# An antibody Fv against a HigA family antidote protein

Target, a bacterial addiction module antidote protein of the HigA family: MQMFDPPHPGEILKEMYLKPLNISVTAFAENIGVRRATVSSLINKKSSITPMMAVRLGKALKTTPDLWLGLQMEYDLWQIKQETRNNKAIENINTLIA

Starting Fv: VH: QVQLVQSGAEVKKPGSSVKVSCKASGGSISRSIVSWVRQAPGQGLEWMGWIIPIYDSTNYAQKFQGRVIITADESSNTAYMELNSLKSEDTAVYYCAKTRDVDSLDLLAILLQPMAIWGQGTMVTVSS VL: DIVLTQTPLSLPVSLGDQASISCRSSQSLYIYLFGSLLHWYLQKPGQSPKLLIYKASNRASGVPDRFSGSGSGTDFTLKISRVEAEDLGVYFCSQNYMGKPPTFGAGTKLELK

The site included helical target residues from Ile12 to Leu21 and from Leu61 to Glu74, together with the N-terminal loop. In the starting model, CDR-H3 covered target Met16, Tyr17, Pro20 and Leu21, while CDR-L1 spanned the N-terminal loop and the helix bearing target Glu74. Light Met98 of CDR-L3 lay against target Pro7, Glu11, Ile12 and Met16.

All structures and effects were computed, and none was measured by experiment. Binder residues are labelled heavy or light and numbered sequentially along each chain. Each variant was compared with the parent sequence, the best design up to that point.

## The light-chain loops

Bearing valine in place of light Ser28 and lysine in place of light Gly99, the binder was predicted to bind the target less strongly. The serine, in CDR-L1, had rested against target Phe4 and hydrogen-bonded to its backbone. Valine, which has no hydroxyl, only grazed target Met1, Gln2 and Phe4. The lysine, in CDR-L3, reached target Pro7 and formed a salt bridge with Glu11, but the pose shifted, separating light Tyr30 from target Glu74 and heavy Leu112 from target Met16. The new contacts apparently did not repay these losses.

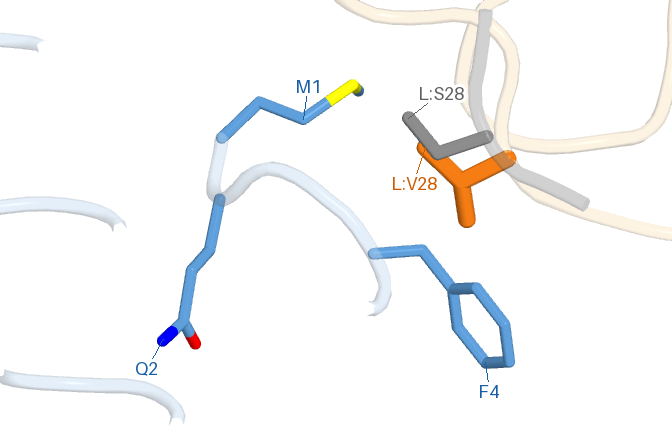
Valine in place of light Ser28 near target Met1, Gln2 and Phe4, with the parent laid onto the new pose, the old side chain gray, the new one orange and target residues blue. Here and below, any dashes link polar atoms that lie close in one sampled model; a bond that most other predictions lack is treated as absent in the text.

In the variant with arginine in place of both light Tyr30 and light Tyr32, and leucine in place of light Tyr97, the binder's predicted hold on the target was far weaker. Light Tyr30 had contacted target Met3 and hydrogen-bonded to Glu74, light Tyr32 had covered target Gly70, Leu71 and Glu74, and light Tyr97 had only brushed target Pro7. The variant could not be placed reliably, so its contacts were unknown. Flexible, charged side chains may have been poor replacements for the rings, even beside a glutamate.

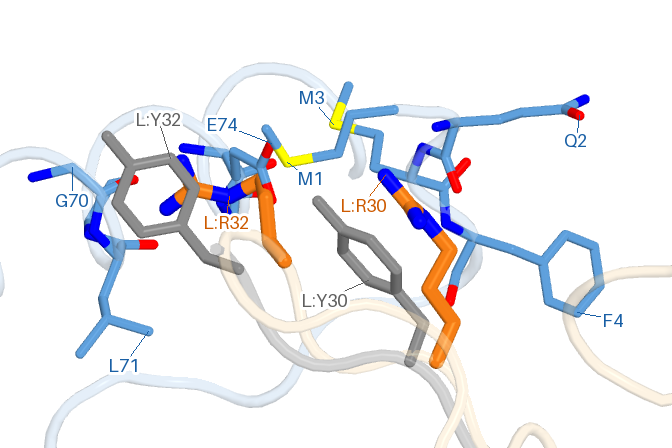
Arginine in place of light Tyr30 and Tyr32, laid onto the parent's pose near target Met1 to Phe4, Gly70, Leu71 and Glu74.

Swapping in asparagine in place of light Tyr32 and tryptophan in place of light Leu33 left the Fv a far weaker predicted binder. The leucine had made only marginal contact with target Leu67, and again no dependable pose emerged. Loss of the tyrosine ring, added bulk next to it, or both could have been responsible.

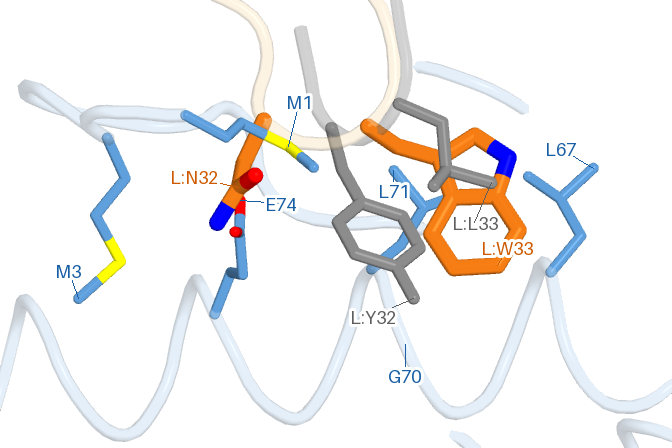
Asparagine in place of light Tyr32 and tryptophan in place of light Leu33, laid onto the parent's pose near target Leu67, Gly70, Leu71 and Glu74.

## Around target Met16 and Leu67

Bearing asparagine in place of heavy Arg31 and glutamine in place of heavy Leu111, the binder was predicted to bind more strongly. Heavy position 31, in CDR-H1, had no consistent target contact before or after. In CDR-H3, the glutamine kept the leucine's packing against target Met16 and added a hydrogen bond to that residue's backbone, although light Tyr30 lost its contacts with target Glu74. The new bond was a plausible source of the gain, but the substitutions were not tested separately. Both entered the parent sequence.

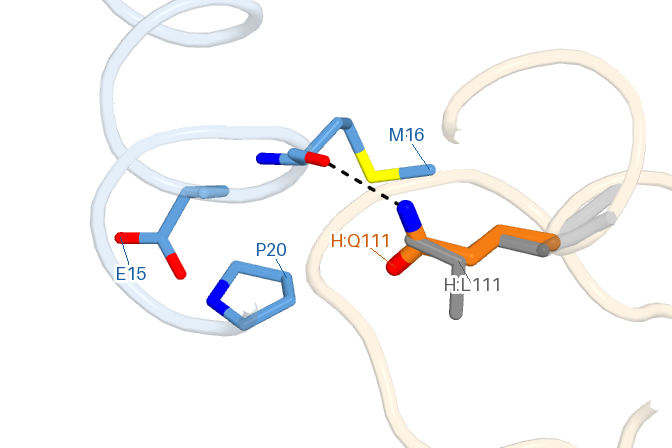
Glutamine in place of heavy Leu111, with target Glu15, Met16 and Pro20.

In the variant with valine in place of heavy Leu107, lysine in place of heavy Leu108 and phenylalanine in place of light Tyr32, the modelled hold was weaker. Heavy Leu107 had lain against target Tyr17, Pro20 and Leu21, and heavy Leu108 against target Ile12, Met16, Tyr17 and Leu67. Neither replacement stayed in contact with this hydrophobic surface, whereas the phenylalanine kept the tyrosine's partners. The shorter side chain and the new charge in CDR-H3 were therefore the likelier causes.

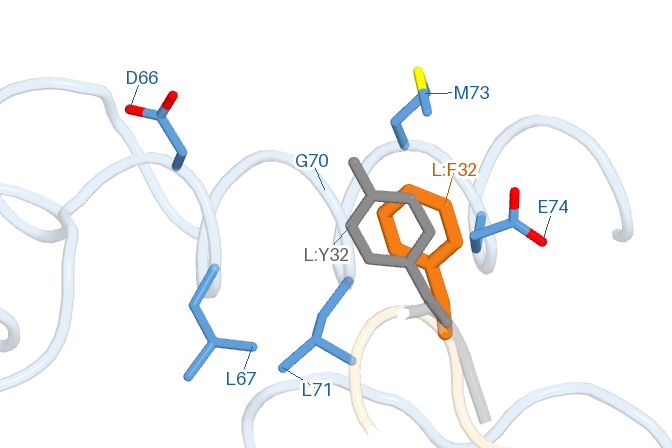
Phenylalanine in place of light Tyr32, with target Leu67, Gly70, Leu71 and Glu74.

Swapping in valine in place of light Leu33 left the Fv about as good a binder in the prediction. The faint contact with target Leu67 disappeared. Elsewhere, light Ser28 gained a hydrogen bond to the backbone of target Phe4, and light Tyr30 met target Pro6 and bonded to Glu74. The leucine seemed to contribute little, and the parent sequence was kept.

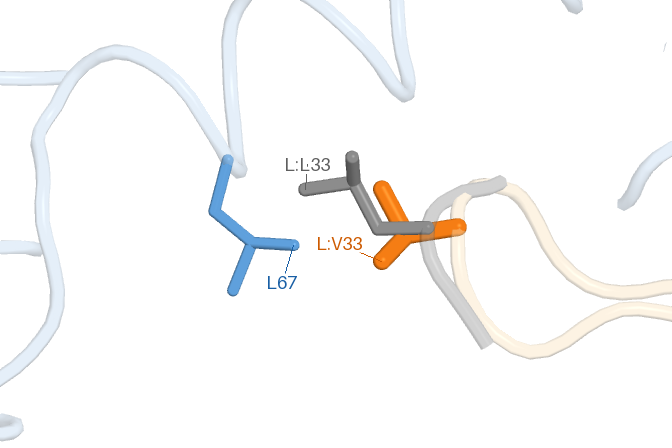
Valine in place of light Leu33, with target Leu67.

Bearing phenylalanine in place of heavy Leu112, asparagine in place of light Ile31 and glycine in place of light Tyr32, the binder was predicted to bind far less strongly. The phenylalanine still lay against target Met16, but the pose moved. Light position 31 traded a glancing contact with target Leu71 for one with Pro7, which light Met98 no longer reached. The glycine merely skimmed target Met3 to Pro7. Removing the ring may have released CDR-L1 from the helix around target Gly70, though the other substitutions could have contributed.

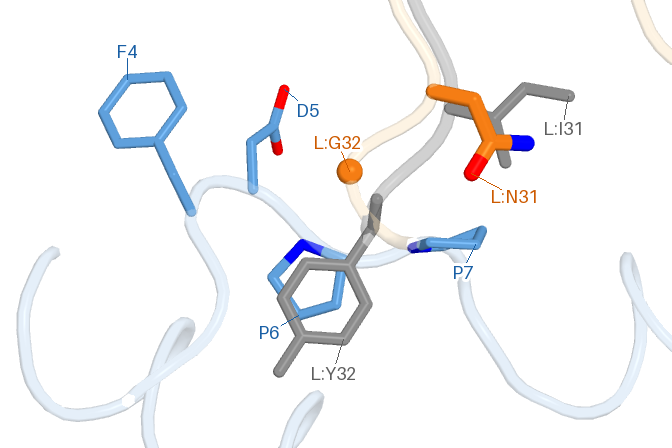
Glycine in place of light Tyr32 and asparagine in place of light Ile31 near target Phe4 to Pro7, with the parent laid onto the new pose.

## CDR-H3 and the patch around target Tyr17

In the variant with valine in place of heavy Leu108, the computed hold was weaker. Valine still met target Met16 and Tyr17 but fell short of Ile12 and Leu67. As the only substitution, it suggested that hydrophobic character was not enough here, and that leucine's extra length was needed to bridge the two helical segments.

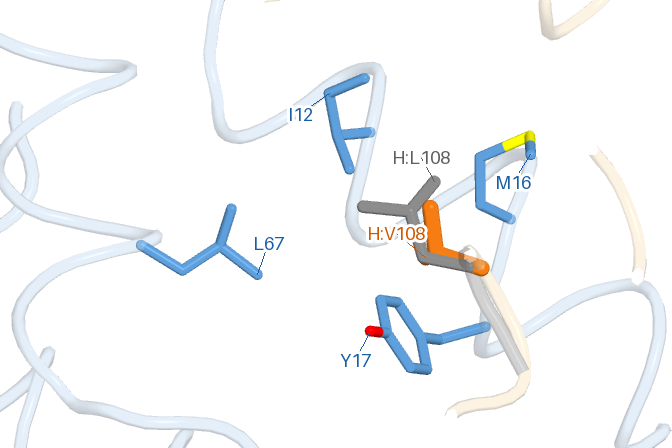
Valine in place of heavy Leu108, with target Ile12, Met16, Tyr17 and Leu67.

Swapping in isoleucine in place of heavy Leu107, proline in place of heavy Leu108 and tyrosine in place of light Met98 left a far weaker predicted binder. The isoleucine and tyrosine preserved their predecessors' contacts, and the tyrosine added a hydrogen bond to target Glu11. Proline retained only target Tyr17, giving up Ile12, Met16 and Leu67. Its short reach and constrained backbone offered the simplest explanation, although its effect was not isolated.

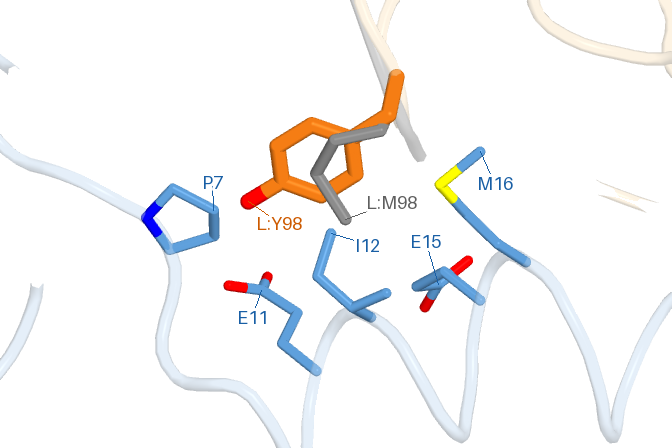
Tyrosine in place of light Met98, with target Pro7, Glu11, Ile12, Glu15 and Met16.

Bearing isoleucine in place of heavy Gln111, the binder was expected to bind far less strongly. Isoleucine rested against target Met16 and also Pro20, but its side chain could not hydrogen-bond to the Met16 backbone. Together with the earlier gain when glutamine replaced leucine, this single substitution suggested that the amide's bond was worth more than added nonpolar contact.

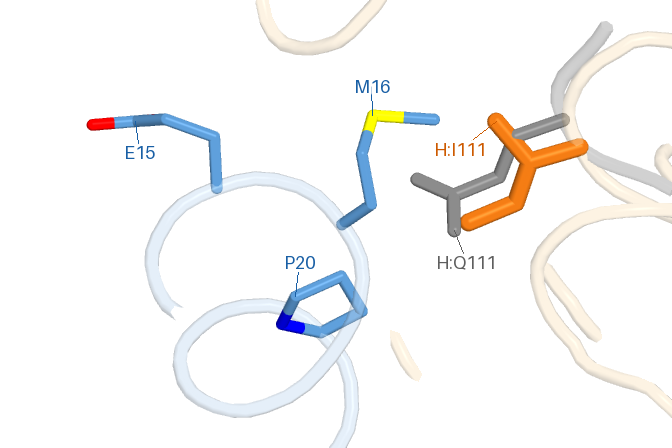
Isoleucine in place of heavy Gln111, with target Glu15, Met16 and Pro20.

In the variant with leucine in place of heavy Ile33, threonine in place of heavy Ser104 and isoleucine in place of heavy Leu107, the predicted hold was stronger. Heavy positions 33 and 104 made no lasting target contact in either form, and the new isoleucine covered target Tyr17, Pro20 and Leu21 just as leucine had. Heavy Asp106 gained packing against target Tyr17, perhaps through a small adjustment of the loop, but the contacts did not reveal which substitution helped. All three were carried into the parent sequence.

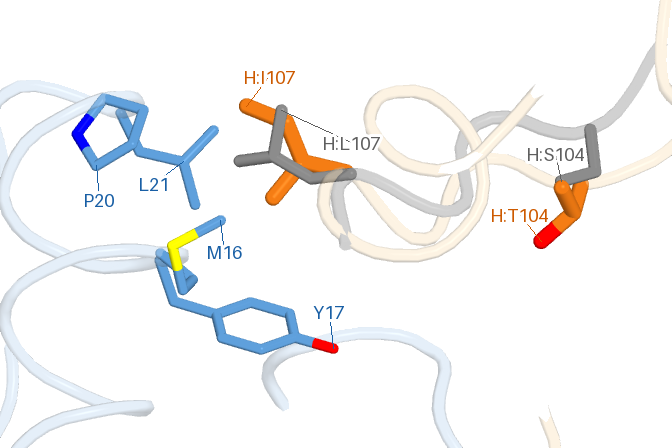
Isoleucine in place of heavy Leu107 and threonine in place of heavy Ser104, with target Met16, Tyr17, Pro20 and Leu21.

## CDR-L1 and the edges of the site

Swapping in aspartate in place of light Tyr32 left the Fv a weaker predicted binder. In this parent, the ring lay against target Met3, Gly70 and Glu74. Aspartate instead met target Pro6, Leu71 and Glu74, and while neighbouring CDR-L1 residues gained contacts, light Ser72 in the framework lost target Met1. The small carboxylate probably filled the ring's space poorly, and it may also have been repelled by target Glu74.

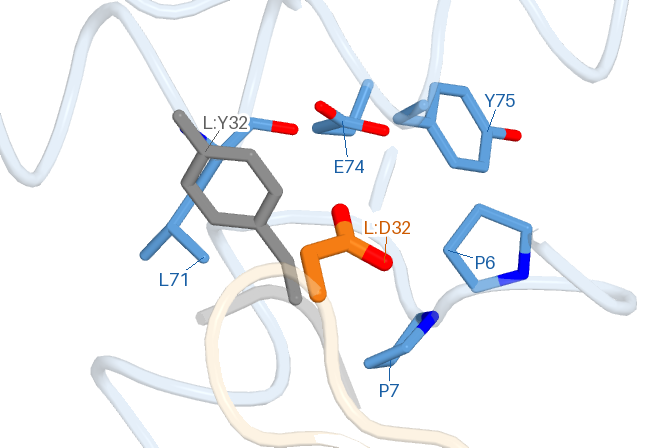
Aspartate in place of light Tyr32 near target Pro6, Pro7, Leu71, Glu74 and Tyr75, with the parent laid onto the new pose.

Bearing phenylalanine in place of light Tyr30, the binder was computed to bind less strongly. The tyrosine had by now settled along target Met1, Gln2 and Met3, with a hydrogen bond to the Met1 backbone. Phenylalanine contacted target Phe4 instead, and light Ser72 again lost target Met1. Since only a hydroxyl was removed, that group appeared to position the ring against the target's N-terminus.

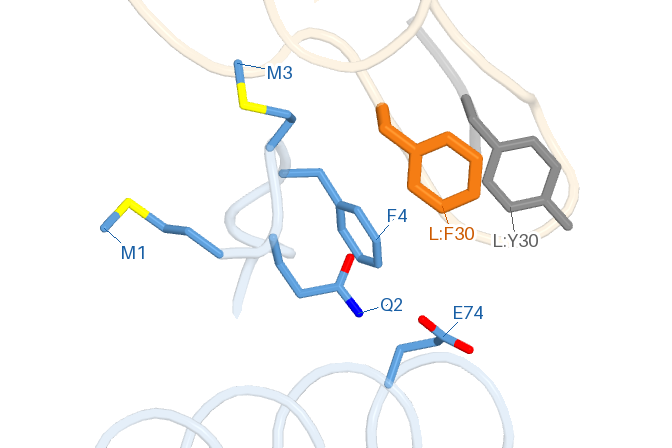
Phenylalanine in place of light Tyr30, with target Met1 to Phe4 and Glu74.

In the variant with glycine in place of light Leu33, the modelled hold was stronger. The leucine had leaned on target Leu67 in this parent, while glycine made no persistent contact, so the contacts did not explain the gain. Glycine may have allowed a more comfortable loop conformation, which would fit the lack of benefit from valine and the poor result of the tryptophan-containing variant. The substitution joined the parent sequence.

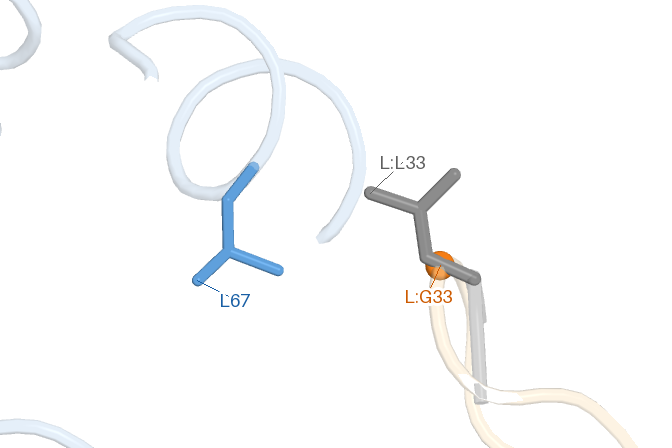
Glycine in place of light Leu33, with target Leu67.

Swapping in glutamate in place of heavy Asp106, threonine in place of light Ile31 and tyrosine in place of light Phe34 left a far weaker predicted binder. The glutamate kept the hydrogen bond and packing with target Tyr17 and also reached Thr63. Light positions 31 and 34 remained only loosely in touch with target Met3 and Leu67, respectively. Light Met98 lost target Pro7, but other contacts formed, and nothing clearly accounted for so large a drop.

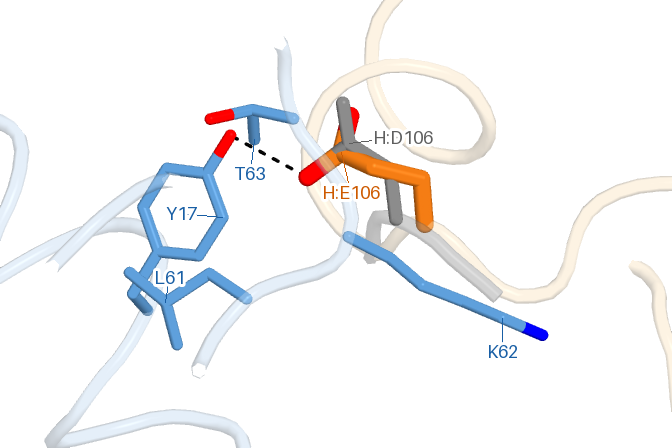
Glutamate in place of heavy Asp106, with target Tyr17, Leu61, Lys62 and Thr63.

## The whole interface

The best design overall: VH: QVQLVQSGAEVKKPGSSVKVSCKASGGSISNSLVSWVRQAPGQGLEWMGWIIPIYDSTNYAQKFQGRVIITADESSNTAYMELNSLKSEDTAVYYCAKTRDVDTLDILAIQLQPMAIWGQGTMVTVSS VL: DIVLTQTPLSLPVSLGDQASISCRSSQSLYIYGFGSLLHWYLQKPGQSPKLLIYKASNRASGVPDRFSGSGSGTDFTLKISRVEAEDLGVYFCSQNYMGKPPTFGAGTKLELK

It carried heavy Asn31, Leu33, Thr104, Ile107 and Gln111, along with light Gly33. Its interface was modelled with confidence, and it was predicted to bind far more strongly than the starting Fv.

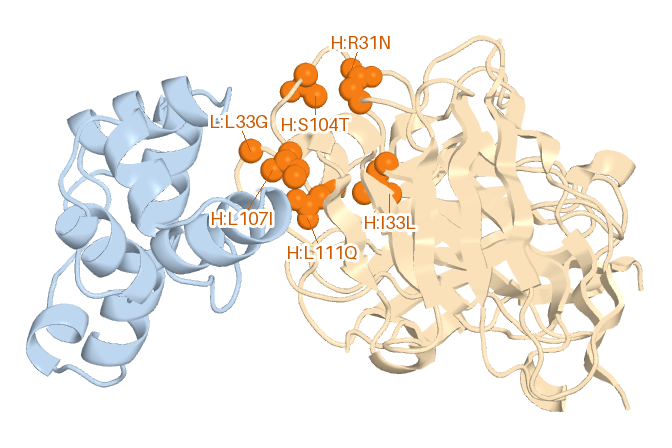
The final complex, with the target pale blue, the binder pale orange and side chains that differ from the start as orange spheres.

The predictions favored aliphatic side chains over the patch formed by target Met16, Tyr17, Pro20 and Leu21, with isoleucine or leucine at heavy 107 and leucine at heavy 108. Light Met98 extended this cover to target Pro7 and Ile12, and heavy Tyr55 adjoined target Leu21. Hydrogen bonds bordered the patch. The best supported ran from heavy Gln111 to the backbone of target Met16, while heavy Asp106 bonded to target Tyr17 and heavy Ser57 to the backbone of target Pro20.

In CDR-L1, the predictions favored tyrosine at light 30 against the target's N-terminus, an aromatic ring at light 32 over target Gly70 and Glu74, and glycine at light 33. They disfavored variants that shortened or charged heavy 108, made heavy 111 purely hydrophobic, removed the hydroxyl at light 30 or gave up the ring at light 32. New polar bonds to target Glu11 did not rescue variants that lost packing elsewhere.